# Swapping side chains on a minibinder against a protein tyrosine phosphatase

The target is a protein tyrosine phosphatase from Acetobacteraceae.

Target sequence: MSQKSTFFPVKAFKIWCNSLFKDHAILRIFWTNLSPVVPHQIWRANHPTPYRFKKLTKKLGLKSAINLRGNRPTCGSDLLGRKTCLHLELPYEDMAFESRNFPQKDRILRFYTLWETLPKPMLIHCKSGADRAGIASALILLFEGKKVSEAKKQLHWRFLHFRHSRTGVLDQFLELYQTTGEVKNIPFLEWIKNHYEDEKLREIIQRSRACKNKAQSQPNKKK

Starting binder sequence: MKFTDEELDRIFDEFNDIMITPDESAVAKLKALGKRHGMTLAELIREYRIFEKKVDRQILGLN

Predicted complex (target, then binder):
């Protein structure tokens, strides 16, 4: 049985891995998945260690950070990140996003408020820096009035995001705005507030996955 | 060869700069960094991990 993420992007992913990481696999553990989202203002990354969080804060002049994993009190890396931000006196806000479902409307609107009010430069991070950092970065670009054609570049295999897995629902979200709102010149926040049917879409995708799981006899796992 | 914590901090600032945006020359840059300080790449990586763990403990208030 073929792997879900494997067929189309696997070849490009393997070439990229070979060119950057294969011959020096130990250097892979130091890769931060760091990239600018808005030059000099917004950065995205994986979850930094305390040392690296300190160094990134100094180097980038960070004034705030957003934890896209949300509050996870039984997770050691979450505790370490919180203690590090307290030590650095860096404002650190939790804004949980899902990597495998349509984003909830109320979370998008809360994220807009955080993006608008938190001091910059700002770091947004999740665990791997791929999916949740990718959709959050795309949202920021849309908040700033960029087109989906630009924002969708934040969901890319170079960040280890794969559109042909369950995380491809994040790509579908952007495509939905593009085809039902952007082409009609509806501003993104207006579309979120007045046209985005998150509960309906989330129900549809859950039913679709339940049908596939019934055929495979595998239960759905909740986040 | 022994380094002070201040010297290690400067060496590993350069290490971090190379690894923030690594390119095809990143490994060569790390080897050159190590050579300038009398270390092989393997020794440089080992010393980085030791220093990182030490600093992590200090940041978290652990002894």
């Amino acid at each position: 049985m073929s792997q879900k993420s494997t067929f189309f992007p696997v070849k490009a992913f393997k070439i990229w891995c070979n060119s950057l990481f294969k011959d020096h696999a130990i250097l892979r553990i130091f890769w931060t998945n760091l990239s600018p989202v808005v030059p000099h203002q917004i950065w995205r990354a994986n979850h930094p260690t305390p040392y690296r969080f300190k160094k990134l804060t100094k180097k980038l002049g960070l004034k705030s950070a957003i934890n896209l994993r949300g509050n996870r009190p039984t997770c050691g890396s979450d505790l370490l990140g919180r203690k590090t931000c307290l030590h650095l006196e860096l404002p650190y806000e939790d804004m949980a996003f899902e990597s495998r479902n349509f984003p909830q409307k109320d979370r998008i609107l809360r994220f807009y408020t955080l993006w608008e009010t938190l001091p910059k430069p700002m770091l947004i991070h999740c665990k791997s820096g791929a999916d949740r950092a990718g959709i959050a970065s795309a949202l920021i670009l849309l908040f700033e009035g960029k087109k989906v054609s630009e924002a969708k570049k934040q969901l890319h295999w170079r960040f280890l995001h794969f559109r042909h897995s369950r995380t491809g629902v994040l790509d579908q979200f952007l495509e939905l705005y593009q085809t039902t709102g952007e082409v009609k010149n509806i501003p993104f926040l207006e579309w979120i507030k007045n046209h985005y049917e998150d509960e309906k879409l989330r129900e549809i995708i859950q039913r679709s996955r339940a049908c596939k799981n019934k055929a495979q006899s595998q239960p759905n796992k909740k986040k | 060869m022994k380094f002070t914590d201040e010297e290690l901090d400067r060496i590993f600032d350069e290490f971090n700069d190379i690894m923030i945006t690594p390119d095809e020359s990143a490994v060569a840059k790390l080897k050159a960094l190590g050579k300038r300080h009398g270390m092989t790449l393997a020794e440089l990586i080992r010393e980085y991990r030791i220093f990182e763990k030490k600093v992590d403990r200090q940041i978290l208030g652990l002894n």

Every structure and every change in binding described here is computed, not measured.

## Asp13Phe, Ile45Met and Asp56Asn

Together, Asp13Phe, Ile45Met and Asp56Asn render the binder far less potent, in prediction, than the starting design. Originally, binder Asp13 forms a salt bridge with target Lys55, Ile45 rests against target Ile26, Leu27 and Phe30, and Asp56 hydrogen-bonds to the backbone of target Tyr51. The variant cannot be placed reliably on the target, and no single swap can be blamed.

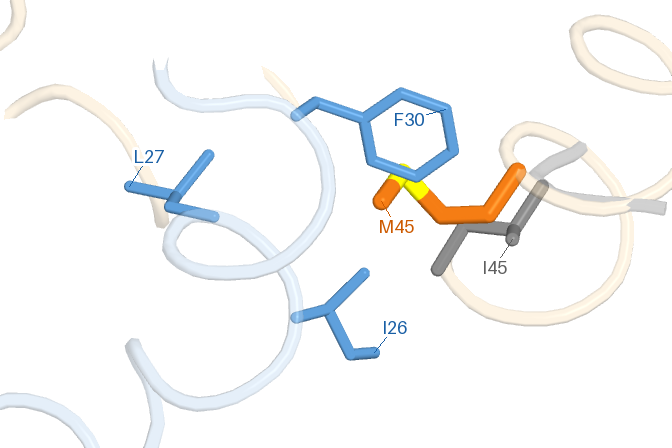
Ile45Met beside target Ile26, Leu27 and Phe30, with the old side chain gray, the new one orange and target residues blue. Dashes in these pictures mark polar contacts in a single prediction; the description keeps to bonds found in a majority of the models.

## Glu52Lys

The model says Glu52Lys greatly weakens the interface. On the binder's third helix, Glu52 hydrogen-bonds to target Thr49 and pairs with target Arg52. No dependable complex emerges with lysine, plausibly because its positive charge repels that arginine.

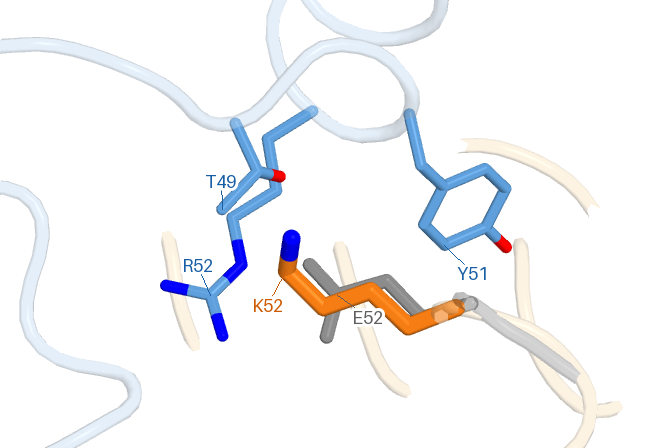
Glu52Lys overlaid on the earlier pose, with target Thr49, Tyr51 and Arg52.

## Val27Thr, Glu52Leu and Asp56Leu

Relative to the starting design, Val27Thr, Glu52Leu and Asp56Leu sharply weaken the predicted association. Val27, on the binder's second helix, originally touches target His24 and Leu27. Threonine adds polarity there, while the leucines remove hydrogen-bonding groups from the third helix. The new arrangement is too uncertain to show which change matters.

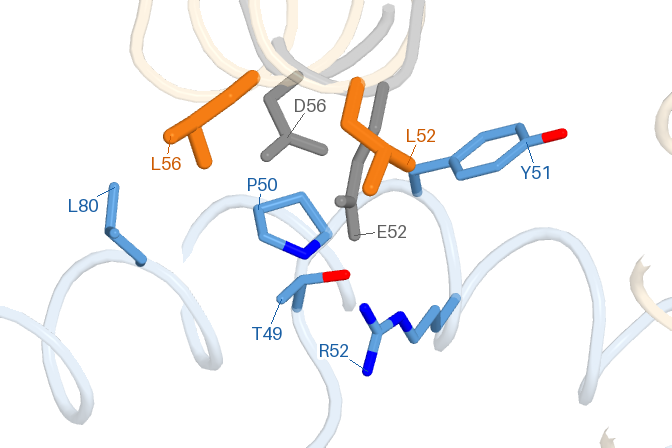
Glu52Leu and Asp56Leu overlaid on the earlier pose, near target Thr49, Pro50, Tyr51, Arg52 and Leu80.

## Glu52Leu, Asp56Gly and Ile59Val

With Glu52Leu, Asp56Gly and Ile59Val, predicted engagement of the target wanes steeply. Binder Ile59 starts out among target Pro50, Lys54, Thr84 and His87. Valine may fill that space less well and glycine may loosen the helix, but there is no trustworthy structure to check either idea against.

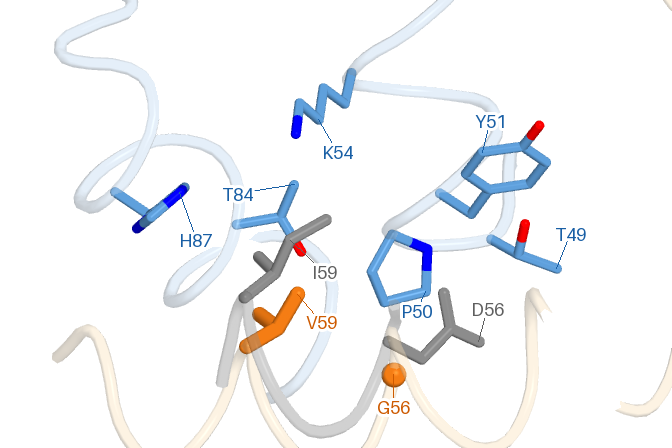
Ile59Val and Asp56Gly overlaid on the earlier pose, near target Pro50, Tyr51, Lys54, Thr84 and His87.

## Glu52Leu

As for Glu52Leu alone, the design is expected to bind better, and it becomes the best design so far. Leucine gives up the polar bonds to target Thr49 and Arg52 and lies against target Phe30 and Tyr51. On the binder's first helix, Asp9 gains hydrogen bonding to that tyrosine and Phe12 settles against it, while Asn16 lets go.

Covering aromatic surface may compensate for the lost salt bridge. The result also suggests that the previous two variants suffer from their accompanying swaps or from the combination.

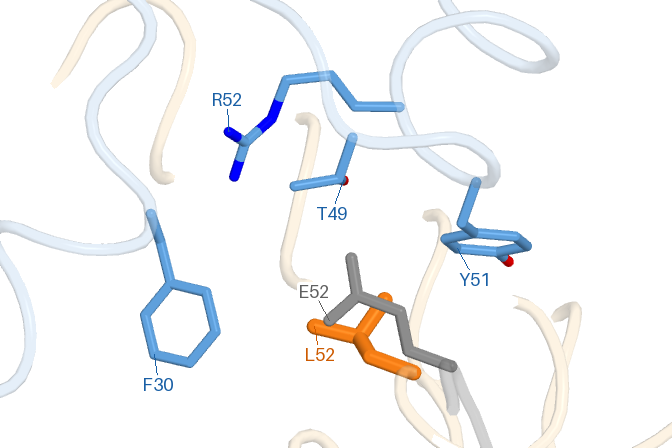
Glu52Leu with target Phe30, Thr49, Tyr51 and Arg52.

## Pro22Gly

Pro22Gly renders the Leu52 design a far less potent binder in prediction. Pro22, in the loop after the binder's first helix, nestles against target Leu20 and Trp31, whereas glycine only grazes target His24. Proline offers both a nonpolar ring and a stiff backbone, and losing either could account for the drop.

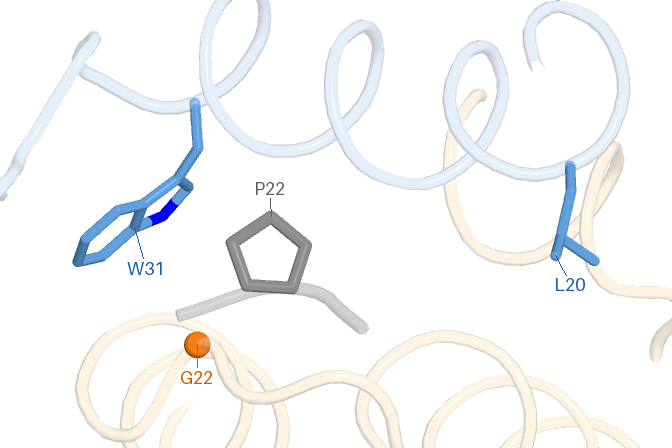
Pro22Gly with target Leu20 and Trp31.

## Met19Trp, Glu24Phe and Leu60Ile

According to the model, Met19Trp, Glu24Phe and Leu60Ile greatly weaken the interface. Trp19 keeps methionine's contacts with target Leu27 and Phe30 and adds a hydrogen bond to the Leu27 backbone. Phe24 just brushes target Ser19, and Ile60 keeps target Leu80 but loses Leu79. Binder Asp9 and Phe12 also lose their hold on target Tyr51, so losses elsewhere may outweigh the new bond.

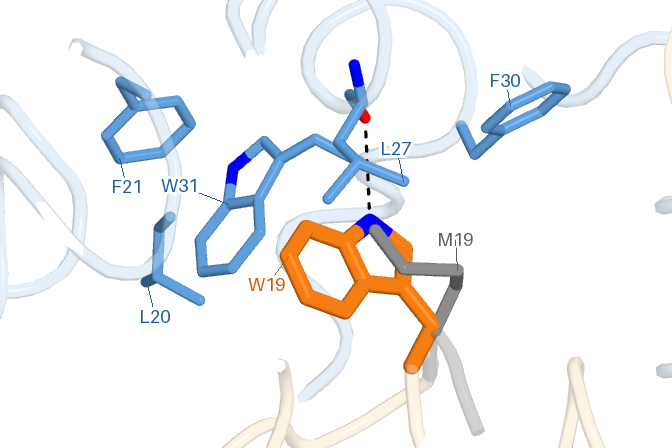
Met19Trp among target Leu20, Phe21, Leu27, Phe30 and Trp31.

## Glu24Tyr

Relative to the best design so far, Glu24Tyr sharply weakens the computed association. This loop glutamate has no consistent partner on the target, while tyrosine reaches target Ile15 and Trp16. Yet binder Asp9 and Phe12 again lose their interactions with target Tyr51. Perhaps reaching the new patch shifts the binder: an added contact need not be a net gain.

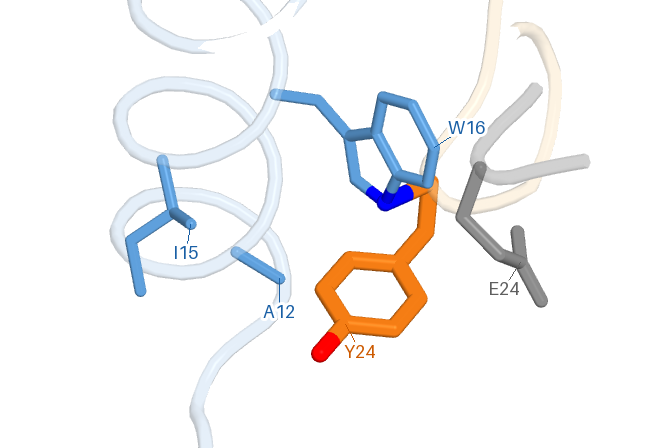
Glu24Tyr with target Ala12, Ile15 and Trp16.

## Glu24Pro, Tyr48Phe and Asp56Leu

Modelled engagement by the variant carrying Glu24Pro, Tyr48Phe and Asp56Leu falls steeply. Beforehand, binder Tyr48 leans on target Phe30 and Tyr51, and Asp56 on target Pro50 and Leu80. The swaps constrain the loop and remove a hydroxyl and negative charge, but without a credible bound structure the cause stays open.

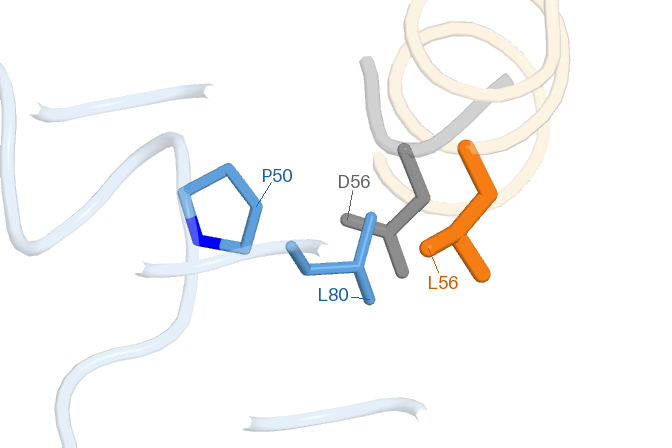
Asp56Leu overlaid on the earlier pose, with target Pro50 and Leu80.

## Ile20Gly, Tyr48Arg and Ile59Trp

With Ile20Gly, Tyr48Arg and Ile59Trp, predicted binding ends up far worse. Glycine deletes the side chain touching target Leu34, arginine brings charge to a position facing aromatic rings, and tryptophan may crowd target Pro50, Leu80 and Lys83. Any of these could hurt, and the binder's placement is too doubtful to choose among them.

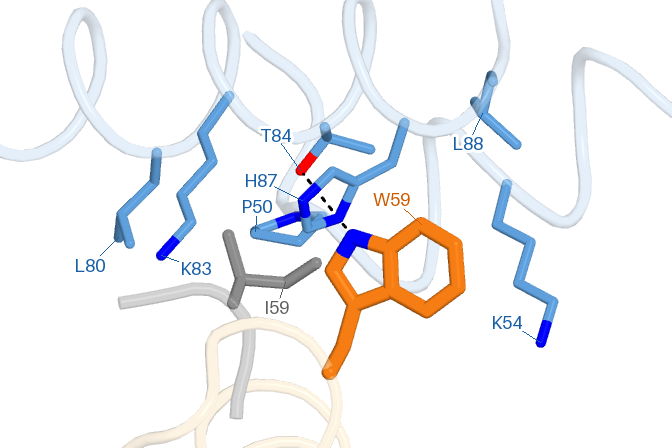
Ile59Trp with target Pro50, Leu80, Lys83, Thr84 and His87.

## Leu52Phe, Asp56Asn and Leu60Phe

Leu52Phe, Asp56Asn and Leu60Phe are predicted to render the binder far less potent. All lie on the third helix, where Leu52 meets target Phe30 and Tyr51, and Leu60 meets target Leu79 and Leu80. The larger rings might not fit, though the model offers no firm pose and the asparagine could equally be responsible.

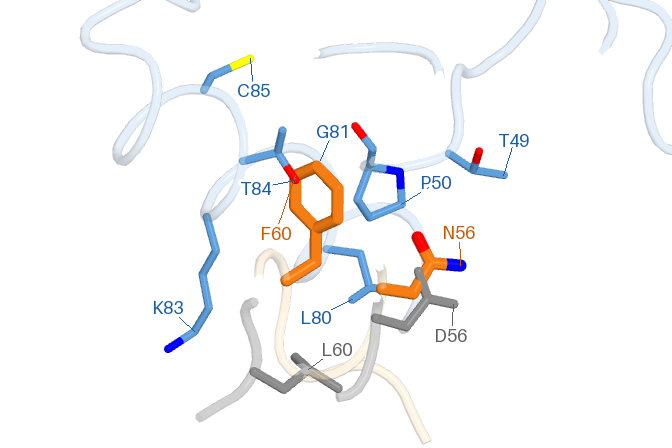
Leu60Phe and Asp56Asn overlaid on the earlier pose, near target Pro50, Leu80, Lys83 and Thr84.

## Ile20Trp, Thr21Val and Leu52Glu

The model says Ile20Trp, Thr21Val and Leu52Glu strengthen the interface, and all three carry forward into the best design so far. On the binder's first helix, Ile20 touches only target Leu34, whereas tryptophan spans target Thr32, Leu34, Lys55, Leu56 and Lys59. Its broad ring suits both leucines and the hydrocarbon stems of lysines.

Loop position 21 makes no lasting target contact before or after, and the restored Glu52 recovers its bonds to target Thr49 and Arg52. Tryptophan is a plausible source of the gain, but no variant isolates it.

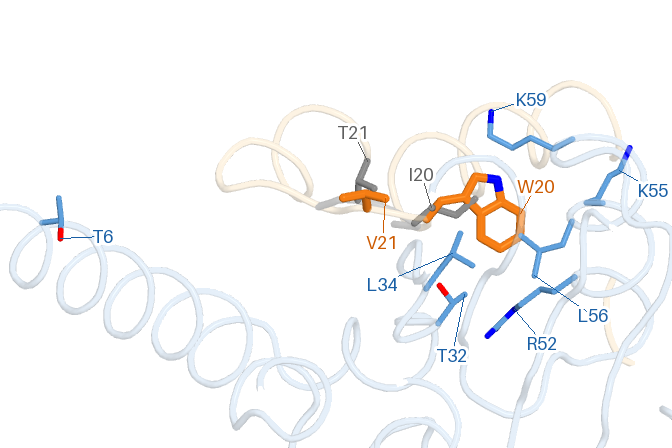
Ile20Trp and Thr21Val with target Thr32, Leu34, Lys55, Leu56 and Lys59.

## Asp23Glu, Tyr48Leu and Asp56Leu

Against the new best design so far, Asp23Glu, Tyr48Leu and Asp56Leu greatly weaken the predicted association. Loop position 23 stays at the fringe of target Trp16. Leu48 merely skims target Phe30, where tyrosine engages both Phe30 and Tyr51, and Leu56 keeps target Pro50 but loses Leu80. Poorer packing along the third helix is a reasonable inference.

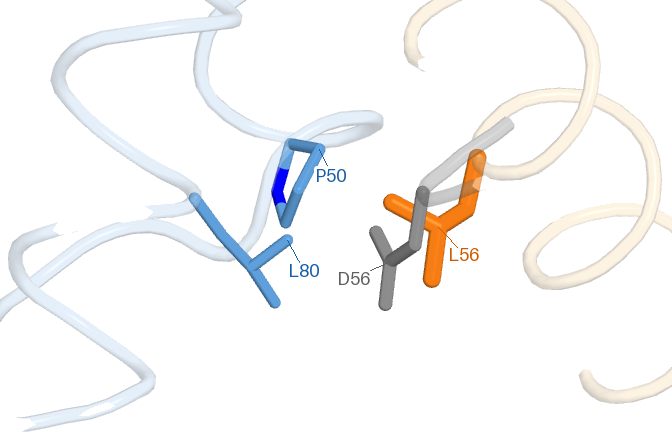
Asp56Leu with target Pro50 and Leu80.

## Arg49Tyr

With Arg49Tyr, computed engagement persists essentially unchanged, and the swap is not kept. On the third helix, arginine lies along target Ile29 and Phe30, while tyrosine scarcely reaches Phe30. Either that packing contributes little, or a new contact between binder Met19 and target Trp31 offsets its loss.

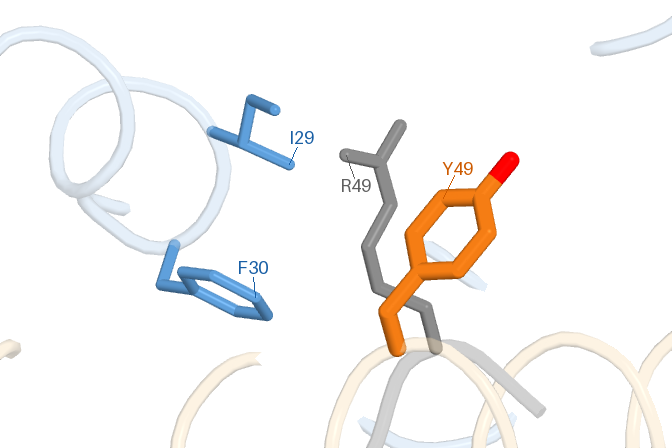
Arg49Tyr with target Ile29 and Phe30.

## Ile59Pro

As for Ile59Pro, the variant is expected to bind worse and is set aside. Isoleucine sits among target Pro50, Lys83, Thr84 and His87, and proline holds on to none of them. Lacking a backbone amide hydrogen, proline may also fray the end of the third helix.

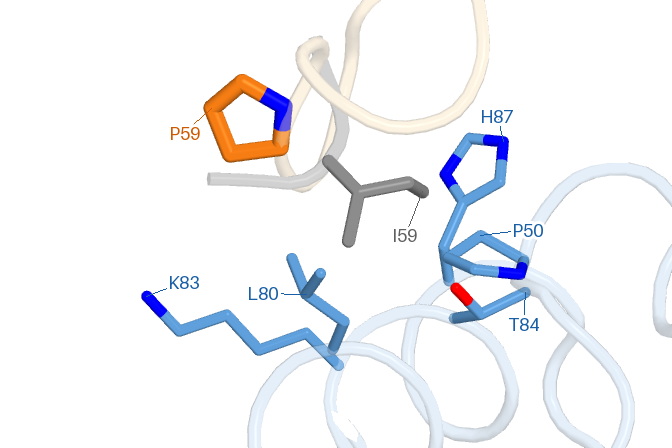
Ile59Pro with target Pro50, Leu80, Lys83, Thr84 and His87.

## Phe51Met

Phe51Met leaves the binder's predicted potency about the same and is not carried forward. Both side chains reach from the third helix to target Tyr51, suggesting that a flexible nonpolar chain can stand in for the ring here.

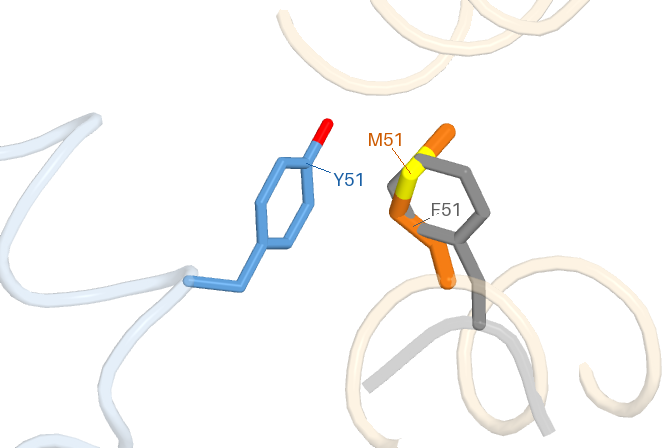
Phe51Met with target Tyr51.

## The final design: Ile20Trp and Thr21Val

The best design overall comes from the Ile20Trp, Thr21Val and Leu52Glu variant and is predicted to bind far better than the start. Because position 52 returns to glutamate, only Trp20 and Val21 differ from the starting binder.

Final binder sequence: MKFTDEELDRIFDEFNDIMWVPDESAVAKLKALGKRHGMTLAELIREYRIFEKKVDRQILGLN

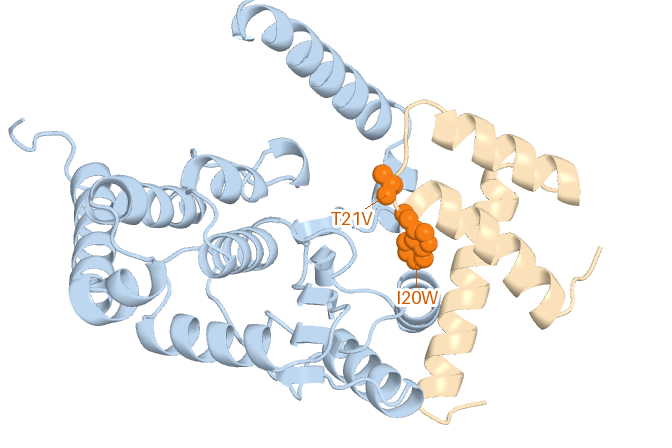
The final complex, with the target pale blue, the binder pale orange and the Ile20Trp and Thr21Val side chains as orange spheres.

## What this target wants from a binder

The predictions favor nonpolar and aromatic cover over target Phe30 and Tyr51. Binder Phe15, Met19, Ile45 and Tyr48 surround the former, and Phe12, Tyr48, Phe51 and Val55 the latter. Nearby, acidic binder residues meet the target's positive charges: Asp9 and Asp13 pair with target Lys55, and Asp17 with target Lys59.

The favored binder also has a broad tryptophan at position 20, accompanied by Val21, a loop proline at 22 against target Trp31, and aliphatic side chains at 59 and 60 against the target helix bearing Leu80 and Lys83. Position 52 can use glutamate for polar bonds or leucine for packing. There is latitude at 49, which tolerates tyrosine, and at 51, which tolerates methionine.

The predictions disfavor lysine at binder position 52, glycine at 22, tyrosine at 24 and proline at 59. Every variant that replaces binder Tyr48 or Asp56 fares far worse, so keeping both is prudent, although neither is ever swapped alone.